# A nanobody against coenzyme PQQ synthesis protein D

The starting design was a 120-residue nanobody that lay with its CDR3 along a strand of the target, coenzyme PQQ synthesis protein D. All structures and binding outcomes here were computed predictions, not measurements.

Target: MEQKINIKNTYCQSEDVVAREIHGEFIIIPITSGIGDLEDELYTLNETGKNIWDRLDGKKSLKEIAMELSKEFDAPLEEIEKDVAGLTEELLVRRIVLEV

Starting nanobody: QVQLVESGGGLVQAGGSLRLSCAASGFTLPISSMNWFRRAPGKEREFVAAIDLSDGRTFYTDSVQGRFTISRDHAKNTVSLQMNSLRPEDTAVYYCAAIVSGKHISVTYWGQGTRVTVSA

In silico complex, binder last:
């Protein structure tokens, strides 16, 4: 499976992570890292990142996600598509999301 | 392979000094900040100091303000923590952490830690 983003494709959150809000920060924790491995990566999402993450459900395409977010945010659709694609690519490379 | 390697820990008498170092390697993206955390026996890991690598600003927890100094070596991906006027309550394992910030996601990488023991 190639790790390139296609805005028309569908992606889902990996089952190998846990997502939590701690002290107002949204944190994604790989499950194996949660057993005390201090070399593990820890991921923090800002508000926009969390909104994208919450919609990566394996059912909506990235284009559909961008359209939903465009309605919620007063921002051009083209800018939202860039944010959605960019974040999803970072998550895909790290295997935090998967292409469905 | 991303790595953070701490060094400089040890045993020191109260009132003494230690200098910790953290060497970062294998990063393909610019590190946004370098941080020191510590975990004392029986306690949760707590923030100690940070340096923003974009502008050099430094931040310290209140209990170390004026005693600890975080600095960086631009020629190496190395950050140091100069710890002066050490107290027994500074006894902890000290962890280096590197934060790589993206537009919507930040990644924190942790070192293995270096032990500091301050005897009365």
């Amino acid at each position: 499976m190639e790790q390139k983003i296609n805005i028309k494709n569908t992606y889902c959150q990996s089952e190998d992570v846990v997502a939590r809000e701690i002290h107002g920060e949204f944190i994604i924790i790989p499950i194996t890292s949660g057993i005390g491995d201090l070399e593990d990566e820890l991921y923090t999402l800002n508000e926009t990142g969390k909104n994208i993450w919450d919609r990566l459900d394996g059912k909506k395409s990235l284009k559909e996600i961008a359209m939903e977010l465009s309605k919620e945010f007063d921002a051009p659709l083209e800018e939202i598509e860039k944010d959605v694609a960019g974040l999803t690519e970072e998550l895909l490379v790290r295997r935090i999301v998967l292409e469905v | 392979q991303v790595q953070l390697v701490e060094s400089g820990g040890g045993l020191v008498q109260a009132g003494g000094s230690l200098r910790l170092s953290c060497a970062a390697s294998g990063f393909t993206l610019p590190i946004s900040s370098m941080n020191w955390f510590r975990r004392a026996p029986g306690k949760e890991r707590e923030f100690v100091a940070a340096i923003d690598l974009s502008d050099g600003r430094t931040f310290y927890t209140d209990s170390v303000q004026g005693r600890f100094t975080i600095s960086r070596d631009h020629a190496k991906n190395t950050v140091s923590l100069q710890m002066n006027s050490l107290r027994p309550e500074d006894t902890a394992v000290y962890y280096c952490a590197a934060i790589v910030s993206g537009k919507h996601i930040s990644v924190t990488y942790w070192g293995q830690g270096t032990r500091v023991t301050v005897s009365a």

Numbering runs sequentially along each chain, not by an antibody scheme. Binder H104, S106 and T108 made backbone-to-backbone hydrogen bonds with target N46, T44 and L42, respectively. Binder I105 rested against target Y43, L45 and L87, V107 against target E41 and Y43, and Y109 against E41. Target D83, on a helix, formed a salt bridge with binder K103 and a hydrogen bond with H104.

## 1. K103Y and S106G

Together, K103Y and S106G were predicted to weaken binding greatly. The variant could not be placed reliably, so any explanation is inference. Tyrosine lacks the charge that paired with target D83, and glycine may have loosened the backbone bonded to target T44.

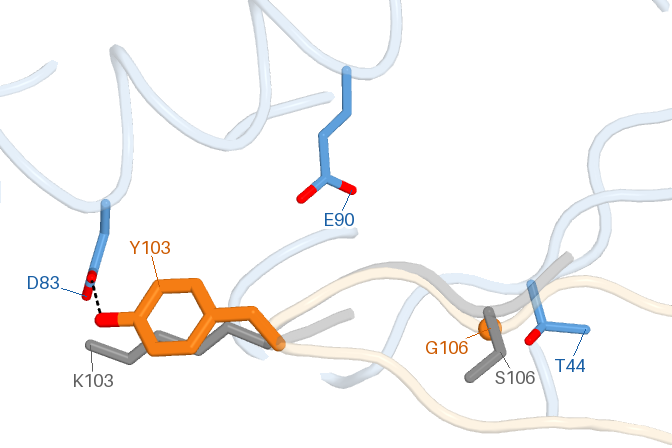
K103Y and S106G near target T44, D83 and E90, with old side chains gray, new ones orange and target residues blue. Throughout, dashed lines are the polar contacts of just the one model drawn; the discussion ignores those that don't recur across predictions.

## 2. H104R and T108L

H104R with T108L gave a large predicted loss against the starting design, leaving no trustworthy pose. Histidine had fitted against target N46, T48 and D83. Arginine might have been too long there despite its complementary charge, although the leucine could also have contributed.

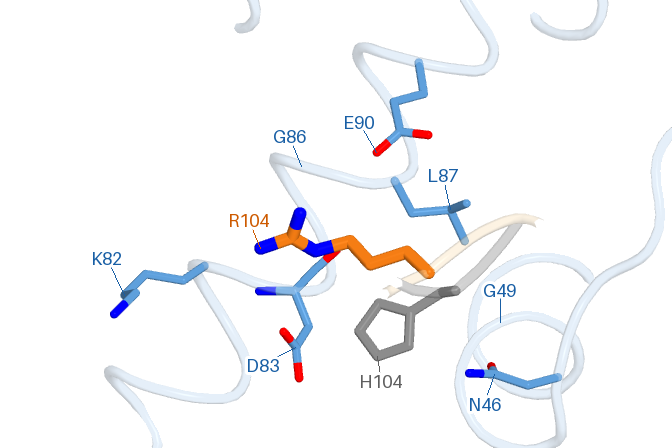
H104R with target N46, D83 and L87 among its neighbours.

## 3. I105N and S106I

With I105N and S106I, the modelled interface deteriorated sharply. No dependable complex emerged. Asparagine put a polar amide where isoleucine had met target Y43, L45 and L87, plausibly a poor match for that hydrophobic patch, but its effect was not separated from S106I.

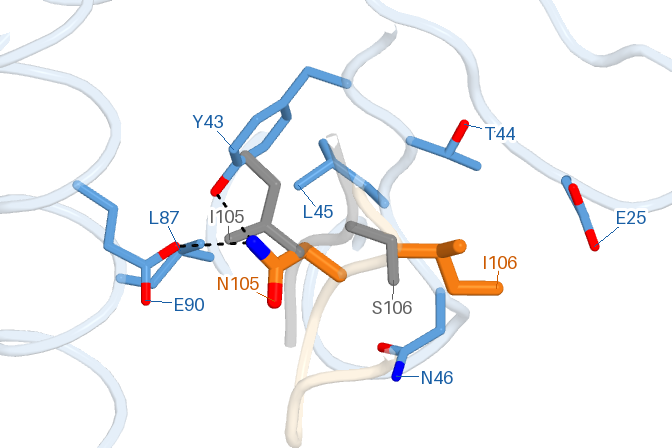
I105N and S106I beside target Y43, T44, L45 and L87.

## 4. H104V and T108F

The variant carrying H104V and T108F was far less likely to bind, by the model, and its position was uncertain. Valine cannot supply side-chain hydrogen bonds to target N46 or D83, which may have mattered, as may the added bulk at binder position 108.

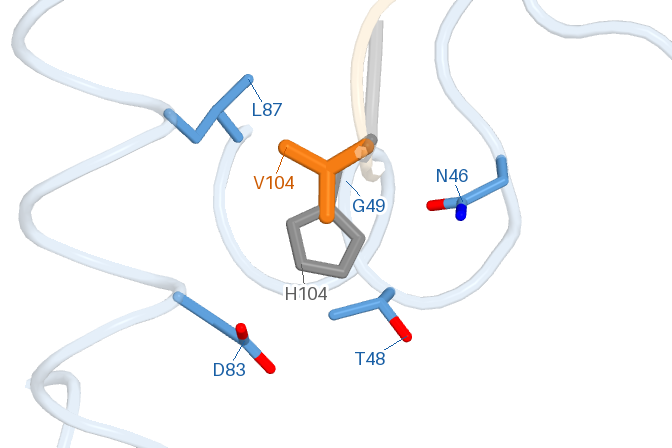
H104V among target N46, T48, D83 and L87.

## 5. G102L and H104N

G102L and H104N brought a predicted gain, and this variant became the current lead. Leucine reached target E90, where glycine had made no lasting contact. Asparagine gave up target D83 but kept the hydrogen bonds to N46 and the contact with T48. Added packing or a less flexible loop could explain the gain, though neither mutation was tested alone.

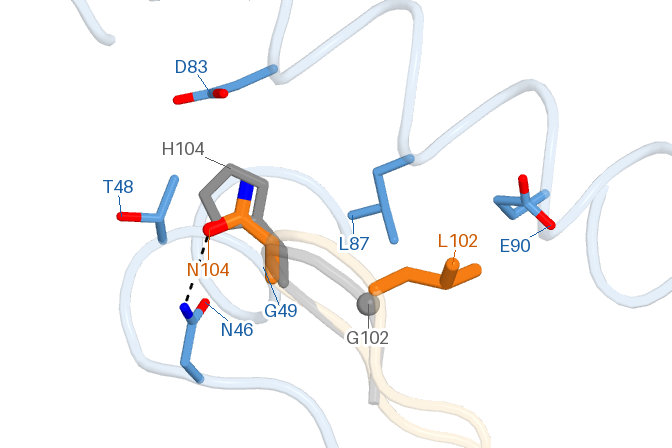
G102L and H104N with target N46, T48, D83 and E90.

## 6. L102Y and N104L

The predicted effect of L102Y with N104L was negative relative to the current lead. Tyrosine still touched target E90. Binder L104 kept the backbone bond to target N46 and lay against T48, D83 and L87, but lost the other hydrogen bond to N46. The extra packing apparently did not compensate.

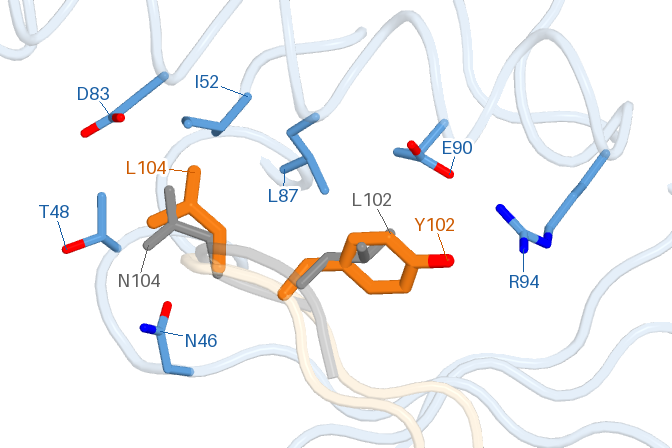
L102Y and N104L near target N46, T48, D83, L87 and E90.

## 7. N104Q and S106L

Combining N104Q and S106L was predicted to weaken binding severely, and the model found no convincing arrangement. Glutamine carries its amide one carbon farther out, perhaps spoiling the geometry at target N46. Leucine at binder position 106 could equally have been responsible.

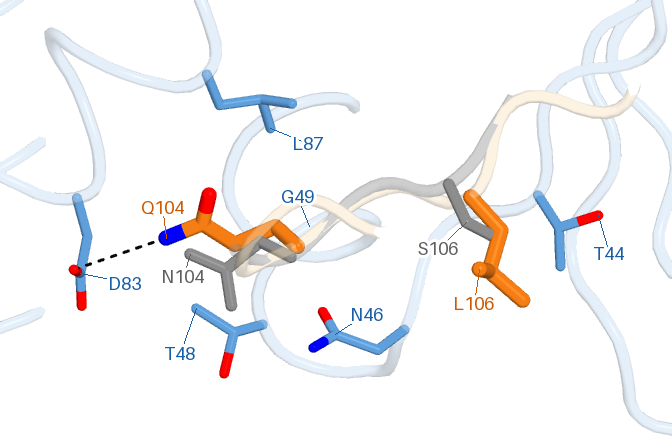
N104Q and S106L alongside target T44, N46 and T48.

## 8. L29S and I105F

L29S and I105F produced a predicted loss. In CDR1, serine lost leucine's glancing contact with target R94. Phenylalanine still met target Y43, L45 and L87 and also reached E90, so wider contact did not ensure a better fit. The ring may have been too bulky for the patch.

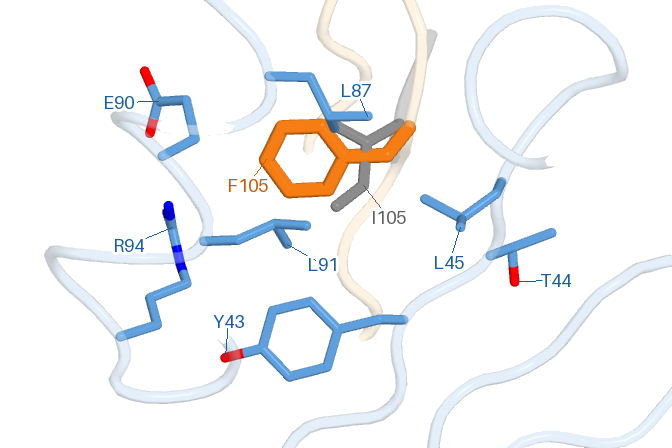
I105F against target Y43, L45, L87 and E90.

## 9. S106H and T108Y

The modelled interface deteriorated with S106H and T108Y. Both backbone bonds, to target T44 and L42, survived, and tyrosine added packing against those same residues. The contacts did not explain this result.

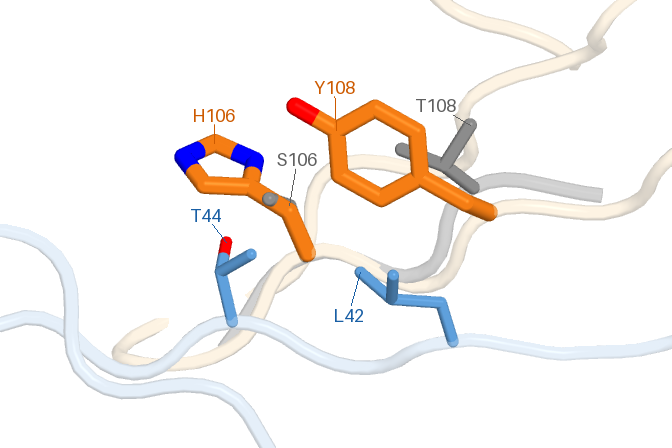
S106H and T108Y opposite target L42 and T44.

## 10. N104H and V107I

N104H with V107I left predicted binding essentially unchanged, and the current lead was kept. Histidine recovered its hydrogen bond to target D83, while isoleucine held target Y43 and extended to R94. These additions brought no evident net benefit, suggesting that histidine and asparagine both suited binder position 104.

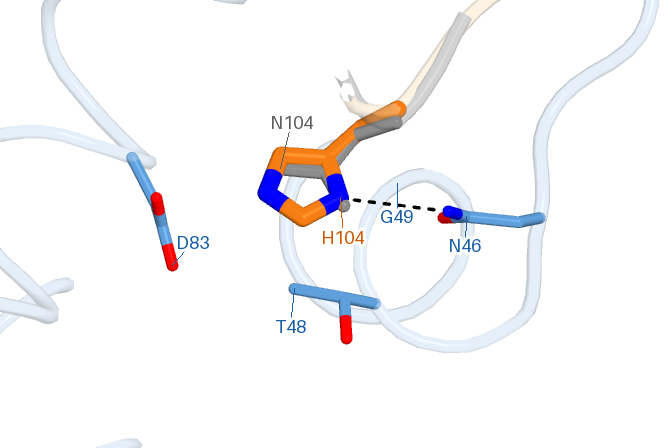
N104H beside target N46, T48, G49 and D83.

## 11. L102D and K103R

L102D and K103R made the nanobody less likely to bind, by the model. Arginine preserved the salt bridge to target D83, and binder N104 gained a hydrogen bond to that residue. Aspartate, however, replaced leucine's packing with a negative charge beside target E90, making repulsion the likeliest explanation.

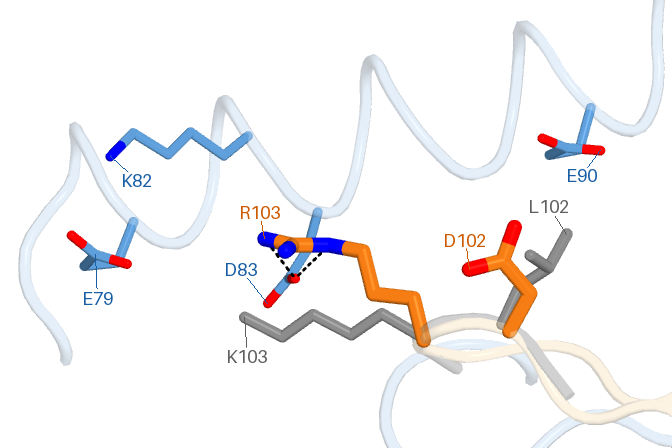
L102D and K103R with target E79, K82, D83 and E90.

## 12. N104Q and I105T

For N104Q with I105T, the predicted effect was strongly negative. No reliable pose remained, as in the earlier glutamine variant. That repetition cast suspicion on the longer amide, but threonine also introduced a hydroxyl where the binder had faced hydrophobic target L45 and L87.

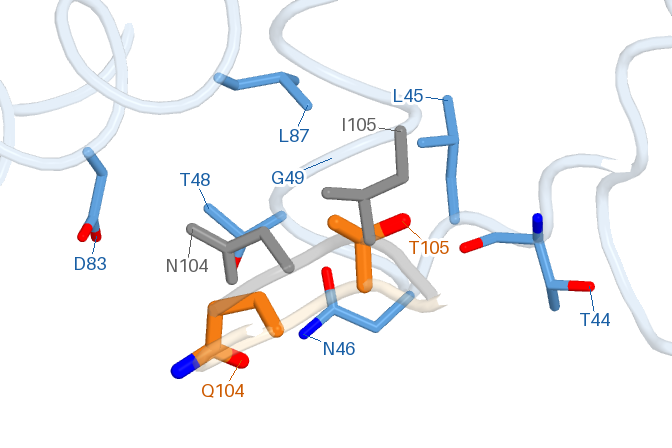
N104Q and I105T laid onto the earlier design's pose, near target L45, N46, T48 and L87.

## 13. D52R and N104F

D52R and N104F led to a steep predicted loss, with the binding mode unresolved. Binder D52, in CDR2, had made no consistent target contact. Exchanging the amide that bonded to target N46 for a large nonpolar ring seemed the more direct cause, though an indirect effect of arginine remained possible.

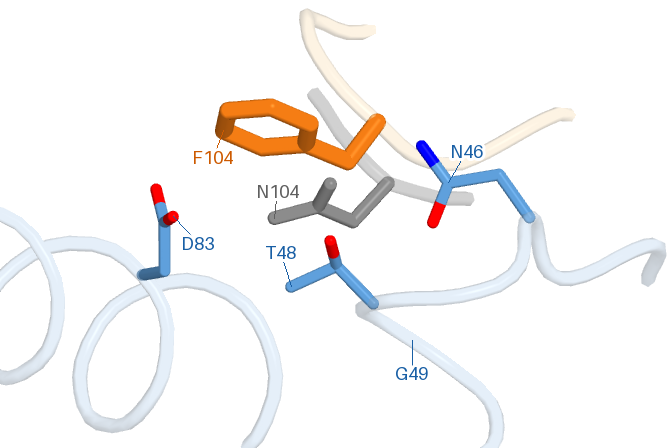
N104F superimposed on the earlier design's pose, with target N46, T48, G49 and D83.

## 14. I105V and V107I

I105V and V107I were predicted to strengthen binding, and both were carried into the current lead. Valine retained the contacts with target Y43, L45 and L87, while isoleucine kept target Y43 and added R94. V107I had brought no net gain alongside N104H, so the benefit may have come from the smaller valine or from how the two side chains shared the space around Y43.

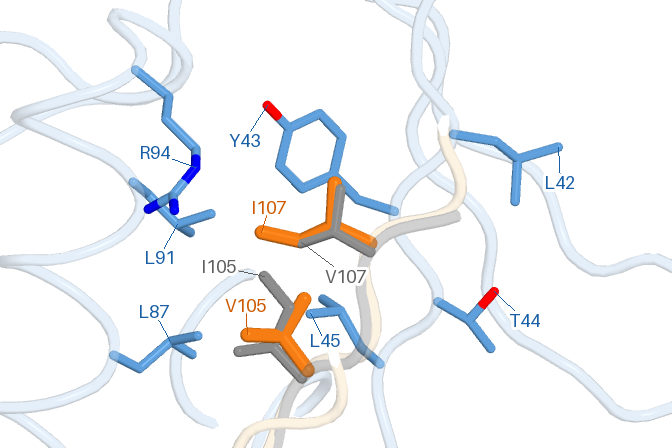
I105V and V107I against target Y43, L45, L87 and R94.

## 15. L102P and T108V

Under L102P and T108V, the modelled interface deteriorated drastically, and the nanobody had no well-defined placement. Proline may have distorted the loop where leucine had met target E90. Valine resembles threonine in shape, but losing the hydroxyl beside target L42 could not be ruled out as a cause.

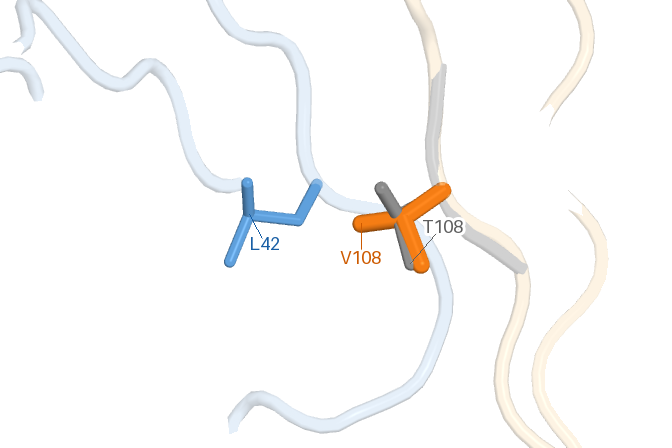
T108V laid onto the earlier design's pose, next to target L42.

## 16. L29H and M34V

The CDR1 mutations L29H and M34V yielded a predicted gain, and both were kept. Leucine had only grazed target E90 and R94, whereas histidine formed a hydrogen bond to E90, a sensible pairing with a carboxylate. Binder position 34 made no steady target contact before or after, though an internal contribution from valine was possible.

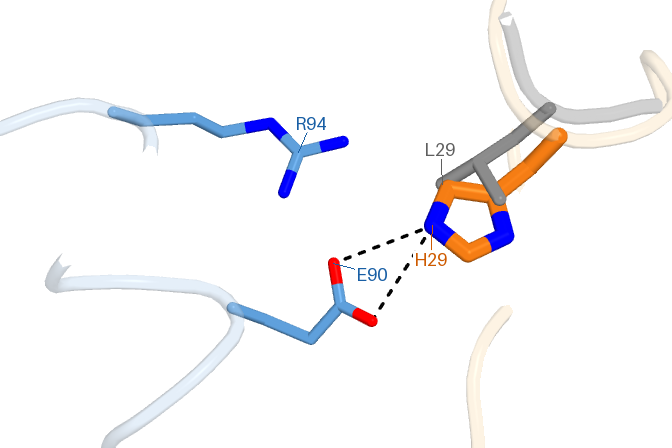
L29H near target E90 and R94.

## The final design and what the target wants

Variant 16 was the best overall, carrying L29H, M34V, G102L, H104N, I105V and V107I. It represented a large predicted gain over the start, with moderate confidence in the modelled interface.

Final nanobody: QVQLVESGGGLVQAGGSLRLSCAASGFTHPISSVNWFRRAPGKEREFVAAIDLSDGRTFYTDSVQGRFTISRDHAKNTVSLQMNSLRPEDTAVYYCAAIVSLKNVSITYWGQGTRVTVSA

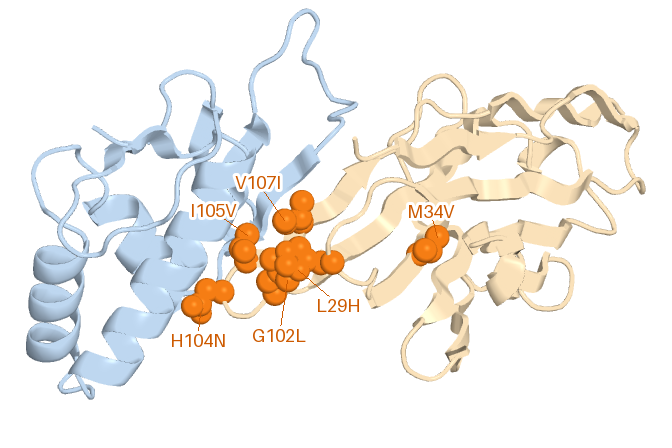
The whole final complex, with the target pale blue, the binder pale orange and side chains that differ from the start as orange spheres.

The predictions favor a CDR3 that pairs along the target strand. Binder positions 104, 106 and 108 made backbone bonds to target N46, T44 and L42, and in the final design framework W110 continued the pairing to target D40. Between these bonds, the model prefers compact branched hydrophobic side chains at 105 and 107, best as valine and isoleucine, covering target Y43, L45 and L87 and reaching R94.

Around this core, the predictions favor asparagine or histidine at binder 104 to bond with target N46, and a positive charge at 103 for target D83. Target E90 was best served by leucine packing from binder 102 and a histidine hydrogen bond from 29.

They disfavor an acid beside target E90, polar or aromatic residues at binder 105, and long flexible or nonpolar residues at 104. Every variant replacing binder S106 or T108 also fared worse in the model. Because all mutations came in pairs, these preferences for individual positions remain inferences.